The target is flavodoxin: MALAKIVFASMTGNTEEIADIVADKLRDLGLDVDVDECTTVDASDFLEADIAIVATYTYGDGELPDEMMDFYEDLADLNLNGKIYGVVGSGDTFYDEFCKAVDDFDRVFVSTGAEKGSECVKVDLSAEEEDIERLEQFAEELAAKVG

The starting binder is: QSRFEKIKKKIKELFEEHQPIWKEYKKLNKLRYKARGDKKKVEELEKKIEKIKEEVDKNKAAFHELFDKLESKGILSKDEVKELLRLFDEQFTA

A model of the two together, with the target as the first chain:
Amino acid sequence: MALAKIVFASMTGNTEEIADIVADKLRDLGLDVDVDECTTVDASDFLEADIAIVATYTYGDGELPDEMMDFYEDLADLNLNGKIYGVVGSGDTFYDEFCKAVDDFDRVFVSTGAEKGSECVKVDLSAEEEDIERLEQFAEELAAKVG
Amino acid sequence: QSRFEKIKKKIKELFEEHQPIWKEYKKLNKLRYKARGDKKKVEELEKKIEKIKEEVDKNKAAFHELFDKLESKGILSKDEVKELLRLFDEQFTA
Repeated sequence: MALAKIVFASMTGNTEEIADIVADKLRDLGLDVDVDECTTVDASDFLEADIAIVATYTYGDGELPDEMMDFYEDLADLNLNGKIYGVVGSGDTFYDEFCKAVDDFDRVFVSTGAEKGSECVKVDLSAEEEDIERLEQFAEELAAKVG
Repeated sequence: QSRFEKIKKKIKELFEEHQPIWKEYKKLNKLRYKARGDKKKVEELEKKIEKIKEEVDKNKAAFHELFDKLESKGILSKDEVKELLRLFDEQFTA
């Protein structure tokens, strides 16, 4: 049974809901899924997973969540060769740096040797119909790569 | 108190005044997701979401316009406006 681990940062619930939508779909597809807030786990917990997923918000100036900084730095030191990764998140389309933290995590995952499972999903504010459809497609694409 | 601290206090009061529409928007989106598979319920919730989203978008634009004006008129520095933007994010979008 494949194991996915989703690590998220969220202050207002937008990104947590995004993580839950992805988790729900992966579970429907038959995977075991752990969902954890970033300060409660270590980046090295991804070594136990077949699929590693980060769900992050982005500040309007393009910066990572403060609570994600240690996780981000620790992730960069991991060897995740042979694993599938994906990154999703929320932001505000008003800003030029829309969901830059998603791109930062995508780049860090590449440095670990993990294989990209699907294109990143970037949600404006709270997930609506089209966002839910894309998030479910994202989960399907990740699951297909481990199966 | 500094000019920035007085403005920041007023901005936080405006955040509180507008919080209910942002909370309702998020609540409705969560309810719609939970109602997936019930076509009639989803349709009902989508109509409510459409209405509240107009108010949320207007409020978002108004705050960003205010922050832009505070910087462009030299009332606040770029760093001070960056702090207000971060407070807005922590309140509504993060």

Every structure and binding outcome here is a computed prediction, not a measurement.

Is a variant changing the binder's arginine 86 to leucine and threonine 93 to valine worth pursuing? No, it is predicted to bind far worse, with no reliable placement on the target. In the parent sequence, Arg86 lies against target Tyr59 and forms salt bridges with target Glu63 and Asp66, while Thr93 touches target Leu125. Leucine cannot pair with those acids, a plausible cause, though valine may contribute.

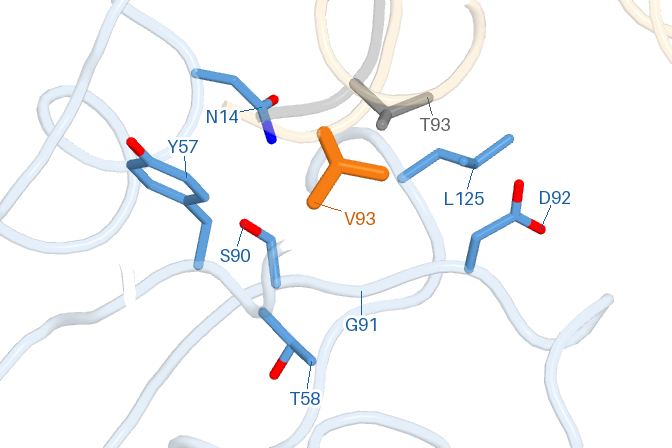
Threonine 93 to valine near target Asn14 and Leu125, with the old side chain gray, the new one orange and target residues blue. These views use one predicted model apiece and draw its polar contacts as dashes; some don't hold up in repeat predictions, and the text doesn't count them.

Is there any benefit from lysine 26 to arginine plus arginine 32 to phenylalanine? None: predicted binding falls steeply, and the complex becomes uncertain. Lys26 originally hydrogen-bonds to target Thr12, and Arg32 rests against target Glu128 and Glu129. An uncharged ring may suit that acidic patch poorly.

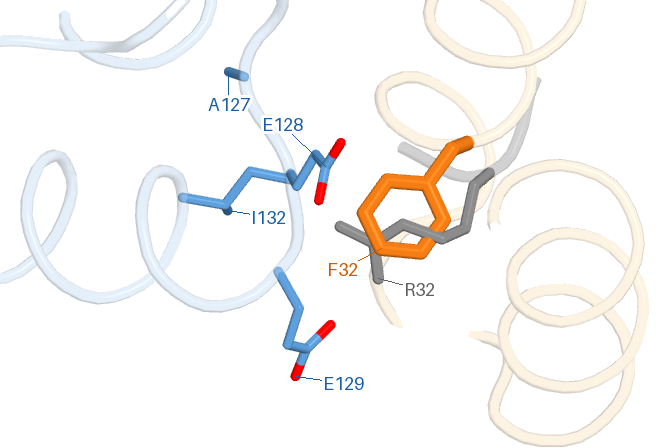
Arginine 32 to phenylalanine, overlaid on the parent's pose beside target Glu128 and Glu129.

What is the impact of lysine 82 to arginine, arginine 86 to proline and phenylalanine 92 to valine? Predicted binding strength drops sharply, leaving no trustworthy pose. The parent's Lys82 and Arg86 together pair with target Glu63 and its neighbors Asp61 and Asp66, while Phe92 only grazes the surface. Proline removes a charge and can distort a helix, making it the leading suspect.

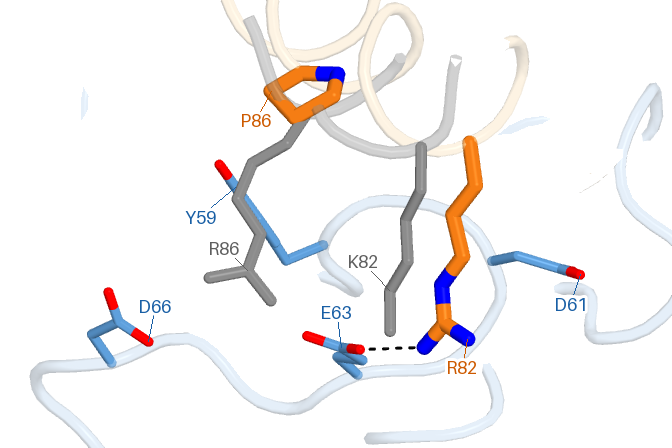
Arginine 86 to proline and lysine 82 to arginine near target Tyr59, Asp61, Glu63 and Asp66.

What do lysine 30 to arginine, lysine 60 to histidine and leucine 85 to proline do to affinity? They leave predicted affinity about the same, so the parent sequence stays. His60 trades salt bridges with target Asp92 and Asp124 for a hydrogen bond to that same Asp92 and packing against target Phe94 and Leu125. Arg30 settles against target Glu17, and Pro85 still meets target Tyr95. Gains and losses may cancel.

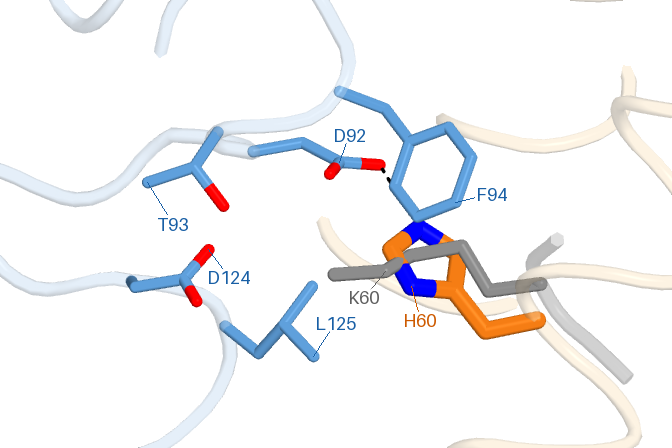
Lysine 60 to histidine among target Asp92, Phe94, Asp124 and Leu125.

Do tryptophan 22 to phenylalanine, histidine 64 to phenylalanine and glutamate 90 to lysine compromise binding? Yes, severely in the prediction, which finds no convincing complex. In the parent, Trp22 touches target Leu125, His64 hydrogen-bonds to target Asp92, and Glu90 leans on target Met11. A smaller ring, a lost polar group or a reversed charge could each matter.

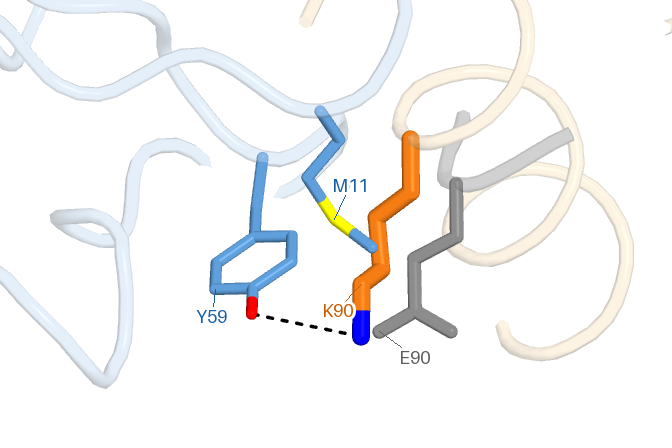
Glutamate 90 to lysine beside target Met11 and Tyr59.

Is the variant with tyrosine 25 to leucine, arginine 32 to alanine and arginine 86 to histidine worth taking further? No, its computed binding is much worse and its position unresolved. It removes Tyr25's hydroxyl, a likely hydrogen-bond partner for target Glu128, and two positive charges beside target acids. That probably weakens the match to this negative surface.

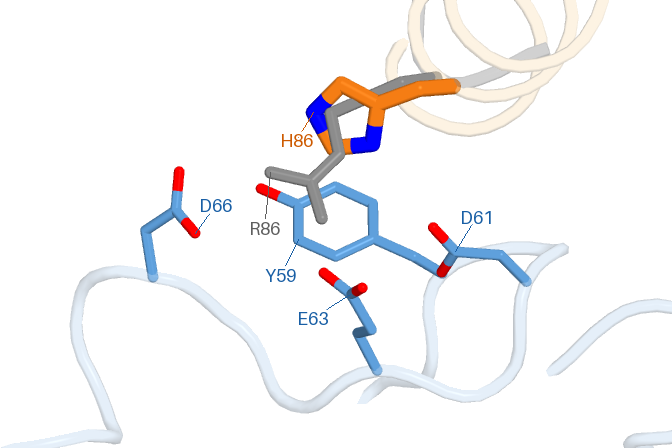
Arginine 86 to histidine, overlaid on the parent's pose near target Tyr59, Glu63 and Asp66.

Does binding gain anything from arginine 36 to threonine and lysine 82 to leucine? No, they are a major predicted liability, with no dependable pose. Arg36 only brushes target Asp24, whereas Lys82 pairs with target Asp61 and Glu63. Losing those salt bridges seems the likelier explanation, although both mutations remove positive charge.

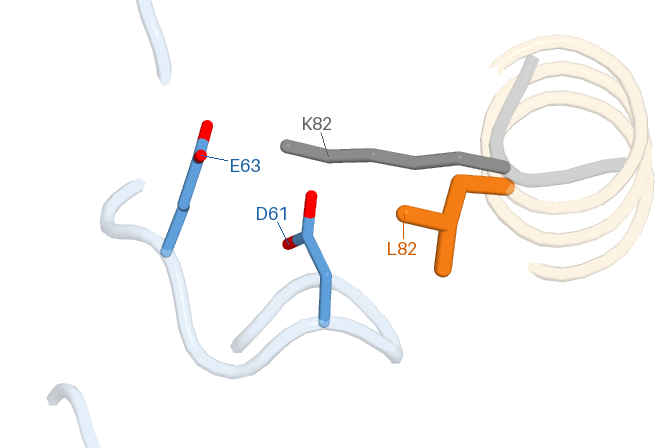
Lysine 82 to leucine, overlaid on the parent's pose beside target Asp61 and Glu63.

How do histidine 64 to phenylalanine and leucine 85 to lysine affect binding strength? It decreases in the model. Phe64 keeps histidine's packing against target Phe94 and Tyr95 but loses the hydrogen bond to target Asp92. Lys85 scarcely reaches target Tyr95, where leucine used to rest. This patch may prefer a polar ring at binder position 64 and a greasy side chain at 85.

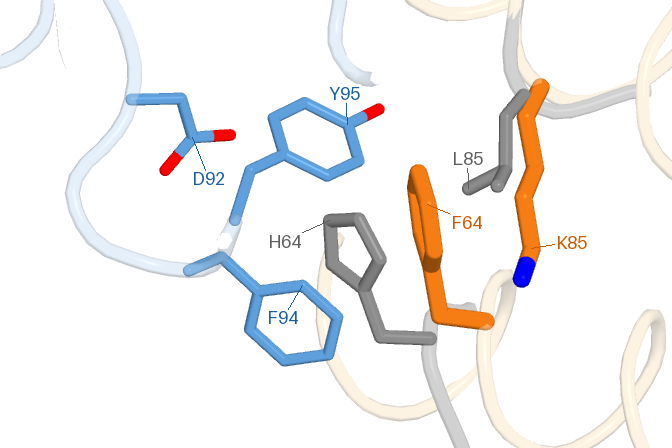
Histidine 64 to phenylalanine and leucine 85 to lysine near target Asp92, Phe94 and Tyr95.

What happens to affinity with asparagine 29 to serine, tyrosine 33 to isoleucine and phenylalanine 92 to aspartate? Predicted affinity plunges, and the binder cannot be placed with confidence. The parent's Asn29 touches target Ser126, while Tyr33 covers target Ile21 and Ile132 and hydrogen-bonds to target Asp24. Isoleucine cannot make that bond, and adding an acid near an acidic target may also hurt.

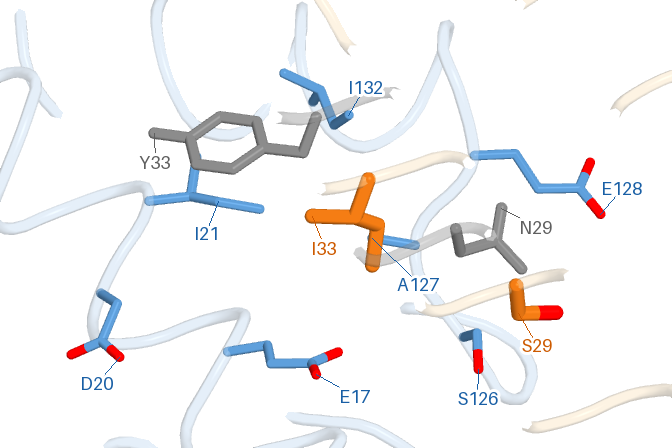
Tyrosine 33 to isoleucine and asparagine 29 to serine near target Ile21, Ser126 and Ile132.

Is binding compromised by lysine 26 to arginine and threonine 93 to methionine? No, it is predicted to strengthen, and both mutations enter the parent sequence. Met93 keeps threonine's contact with target Leu125, reaches target Ser90, Gly91 and Asp92, and adds a backbone hydrogen bond to target Thr15. Arg26 exchanges a hydrogen bond to target Thr12 for packing against target Thr12 and Asn14. Flexible methionine plausibly fills space that threonine leaves empty, but neither mutation is tested alone.

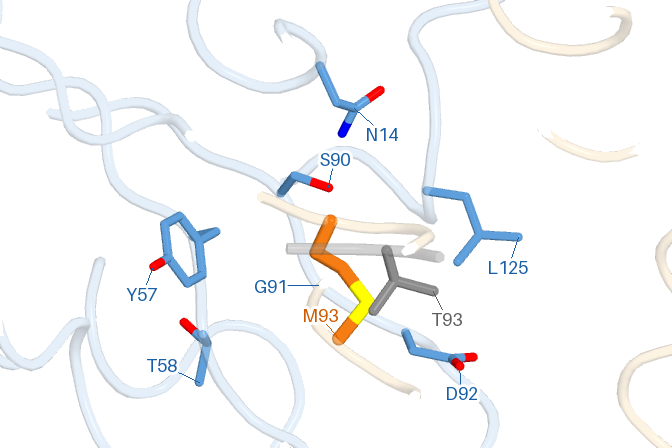
Threonine 93 to methionine among target Asn14, Ser90, Gly91, Asp92 and Leu125.

Is lysine 60 to arginine with alanine 94 to phenylalanine worth pursuing? No, it is predicted to bind worse than the new parent. Arg60 adds a salt bridge to target Asp124 and contact with target Phe94. The binder's Phe94 gives up alanine's packing against target Met11 and reaches target Thr58, Ser90 and Gly91. Binder residues 92 and 93 each lose a backbone hydrogen bond, hinting that the ring unsettles the tail.

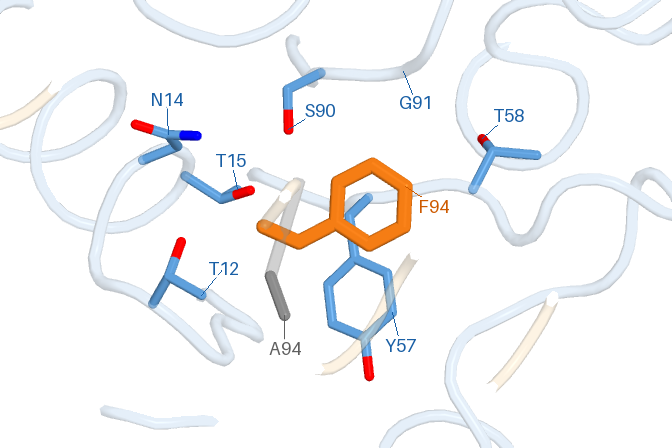
Alanine 94 to phenylalanine near target Tyr57, Thr58, Ser90 and Gly91.

Is there any benefit from arginine 86 to lysine with alanine 94 to phenylalanine? None, as computed binding is far worse. Lys86 still touches target Tyr59 but loses arginine's salt bridges to target Asp61, Glu63 and Asp66. The new ring adds contacts with target Thr58 and Tyr59, while Met93 loses its bond to target Thr15. Lost charge pairing may compound a crowded tail.

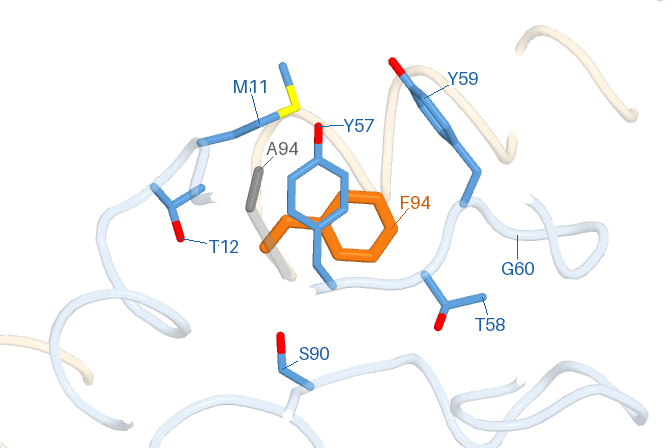
Alanine 94 to phenylalanine beside target Met11, Tyr57, Thr58 and Tyr59.

What impact do lysine 82 to histidine and glutamine 91 to serine have? Modelled binding strength decreases. His82 stays against target Asp61 but, being mostly neutral, forms no salt bridge. Binder residue 91 hardly meets target Thr12 in either form, so the missing charge is the more likely cause.

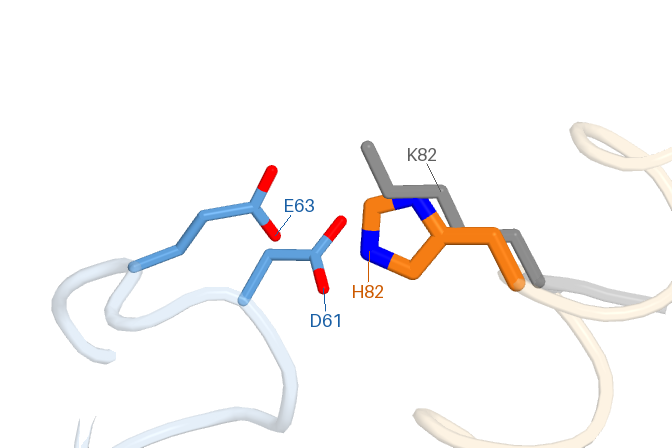
Lysine 82 to histidine beside target Asp61 and Glu63.

What do lysine 60 to arginine, leucine 85 to isoleucine and arginine 86 to lysine do to affinity? They raise predicted affinity, and all three join the parent sequence. Arg60 keeps lysine's contacts with target Asp92 and Leu125, while also pairing with target Asp124 and lying against target Phe94. Ile85 firms up a glancing contact with target Tyr95. Lys86 still touches target Tyr59, though only its salt bridge to target Asp66 survives. Arg60 and Lys86 each appear in an earlier losing variant with phenylalanine at binder position 94, which casts suspicion on that ring.

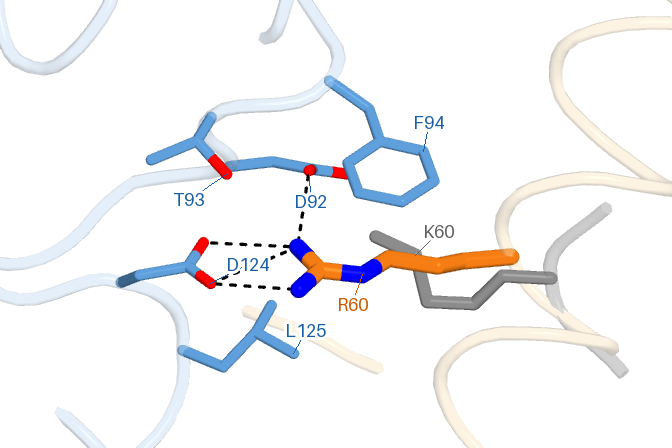
Lysine 60 to arginine among target Asp92, Phe94, Asp124 and Leu125.

Does changing arginine 32, lysine 82 and alanine 94 all to phenylalanine compromise binding? Yes, predicted binding suffers badly. Phe32 retains arginine's contacts with target Glu129 and Ile132, and Phe82 still meets target Asp61 but without a salt bridge. The terminal ring again loses packing against target Met11. Aromatic bulk appears a poor substitute for charge here.

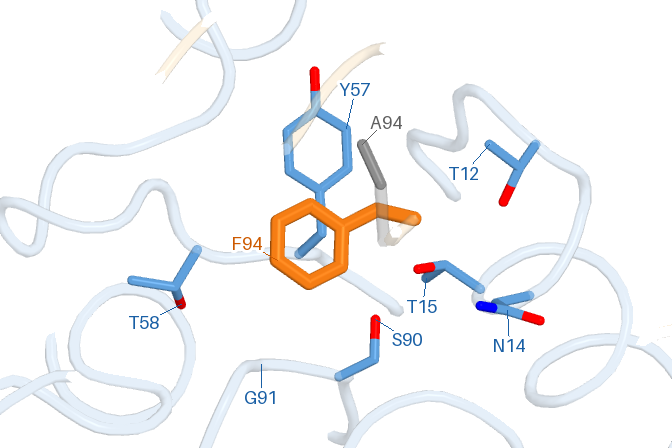
Alanine 94 to phenylalanine near target Thr15, Tyr57, Thr58 and Gly91.

Is a variant with arginine 60 to isoleucine, methionine 93 to valine and alanine 94 to threonine worth keeping? No, it is expected to bind far worse. Ile60 forfeits the salt bridges to target Asp92 and Asp124, and the shorter Val93 no longer reaches target Tyr57 or Leu125. Thr94 preserves alanine's contacts, so the other two mutations look more responsible.

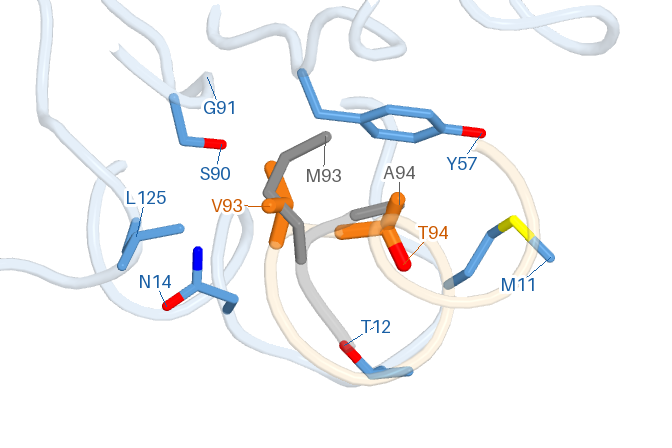
Methionine 93 to valine and alanine 94 to threonine near target Met11, Tyr57, Gly91 and Leu125.

Does binding benefit from phenylalanine 92 to leucine and alanine 94 to phenylalanine? No, the pair is a predicted liability. Binder residue 92 remains peripheral. The new ring trades packing against target Met11 for target Gly91, and Met93 loses target Tyr57. The two side chains may compete for space, though the contacts do not settle the cause.

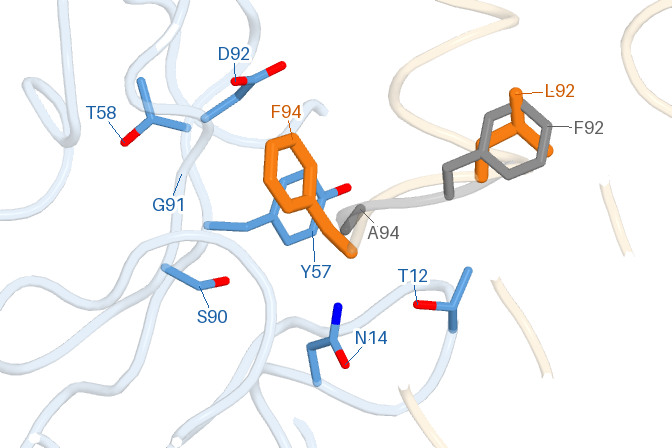
Alanine 94 to phenylalanine and phenylalanine 92 to leucine near target Thr12, Asn14, Tyr57 and Gly91.

The best design carries lysine 26 to arginine, lysine 60 to arginine, leucine 85 to isoleucine, arginine 86 to lysine and threonine 93 to methionine. It is predicted to bind far better than the start, with a confidently modelled interface.

Its sequence is: QSRFEKIKKKIKELFEEHQPIWKEYRKLNKLRYKARGDKKKVEELEKKIEKIKEEVDKNRAAFHELFDKLESKGILSKDEVKELIKLFDEQFMA

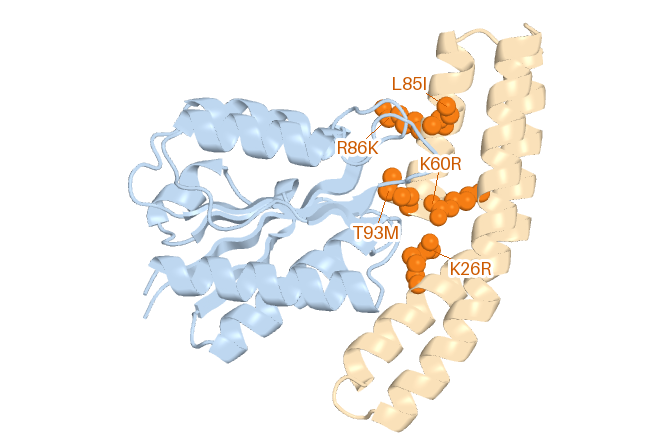
The final complex, with flavodoxin pale blue, the binder pale orange and side chains that differ from the start as orange spheres.

The predictions favor positive side chains facing flavodoxin's acids: arginine at binder position 60 for target Asp92 and Asp124, lysine at 82 for target Asp61, and lysine or arginine at 86 for target Asp66. They also favor keeping Arg32 near target Glu129, and rings that both pack and hydrogen-bond at binder positions 25, 33 and 64.

For nonpolar contacts, the favored binder has Trp22 against target Leu125, isoleucine at 85 against target Tyr95, and a long, flexible methionine at 93. A small alanine at 94 fits beside target Met11 and Tyr57 while its backbone bonds to the target's Ser10 to Thr12 loop. Because mutations always come in groups here, each preference is an inference, but the predictions argue against stripping charges that pair with target acids, shortening residue 93 or placing a bulky ring at 94.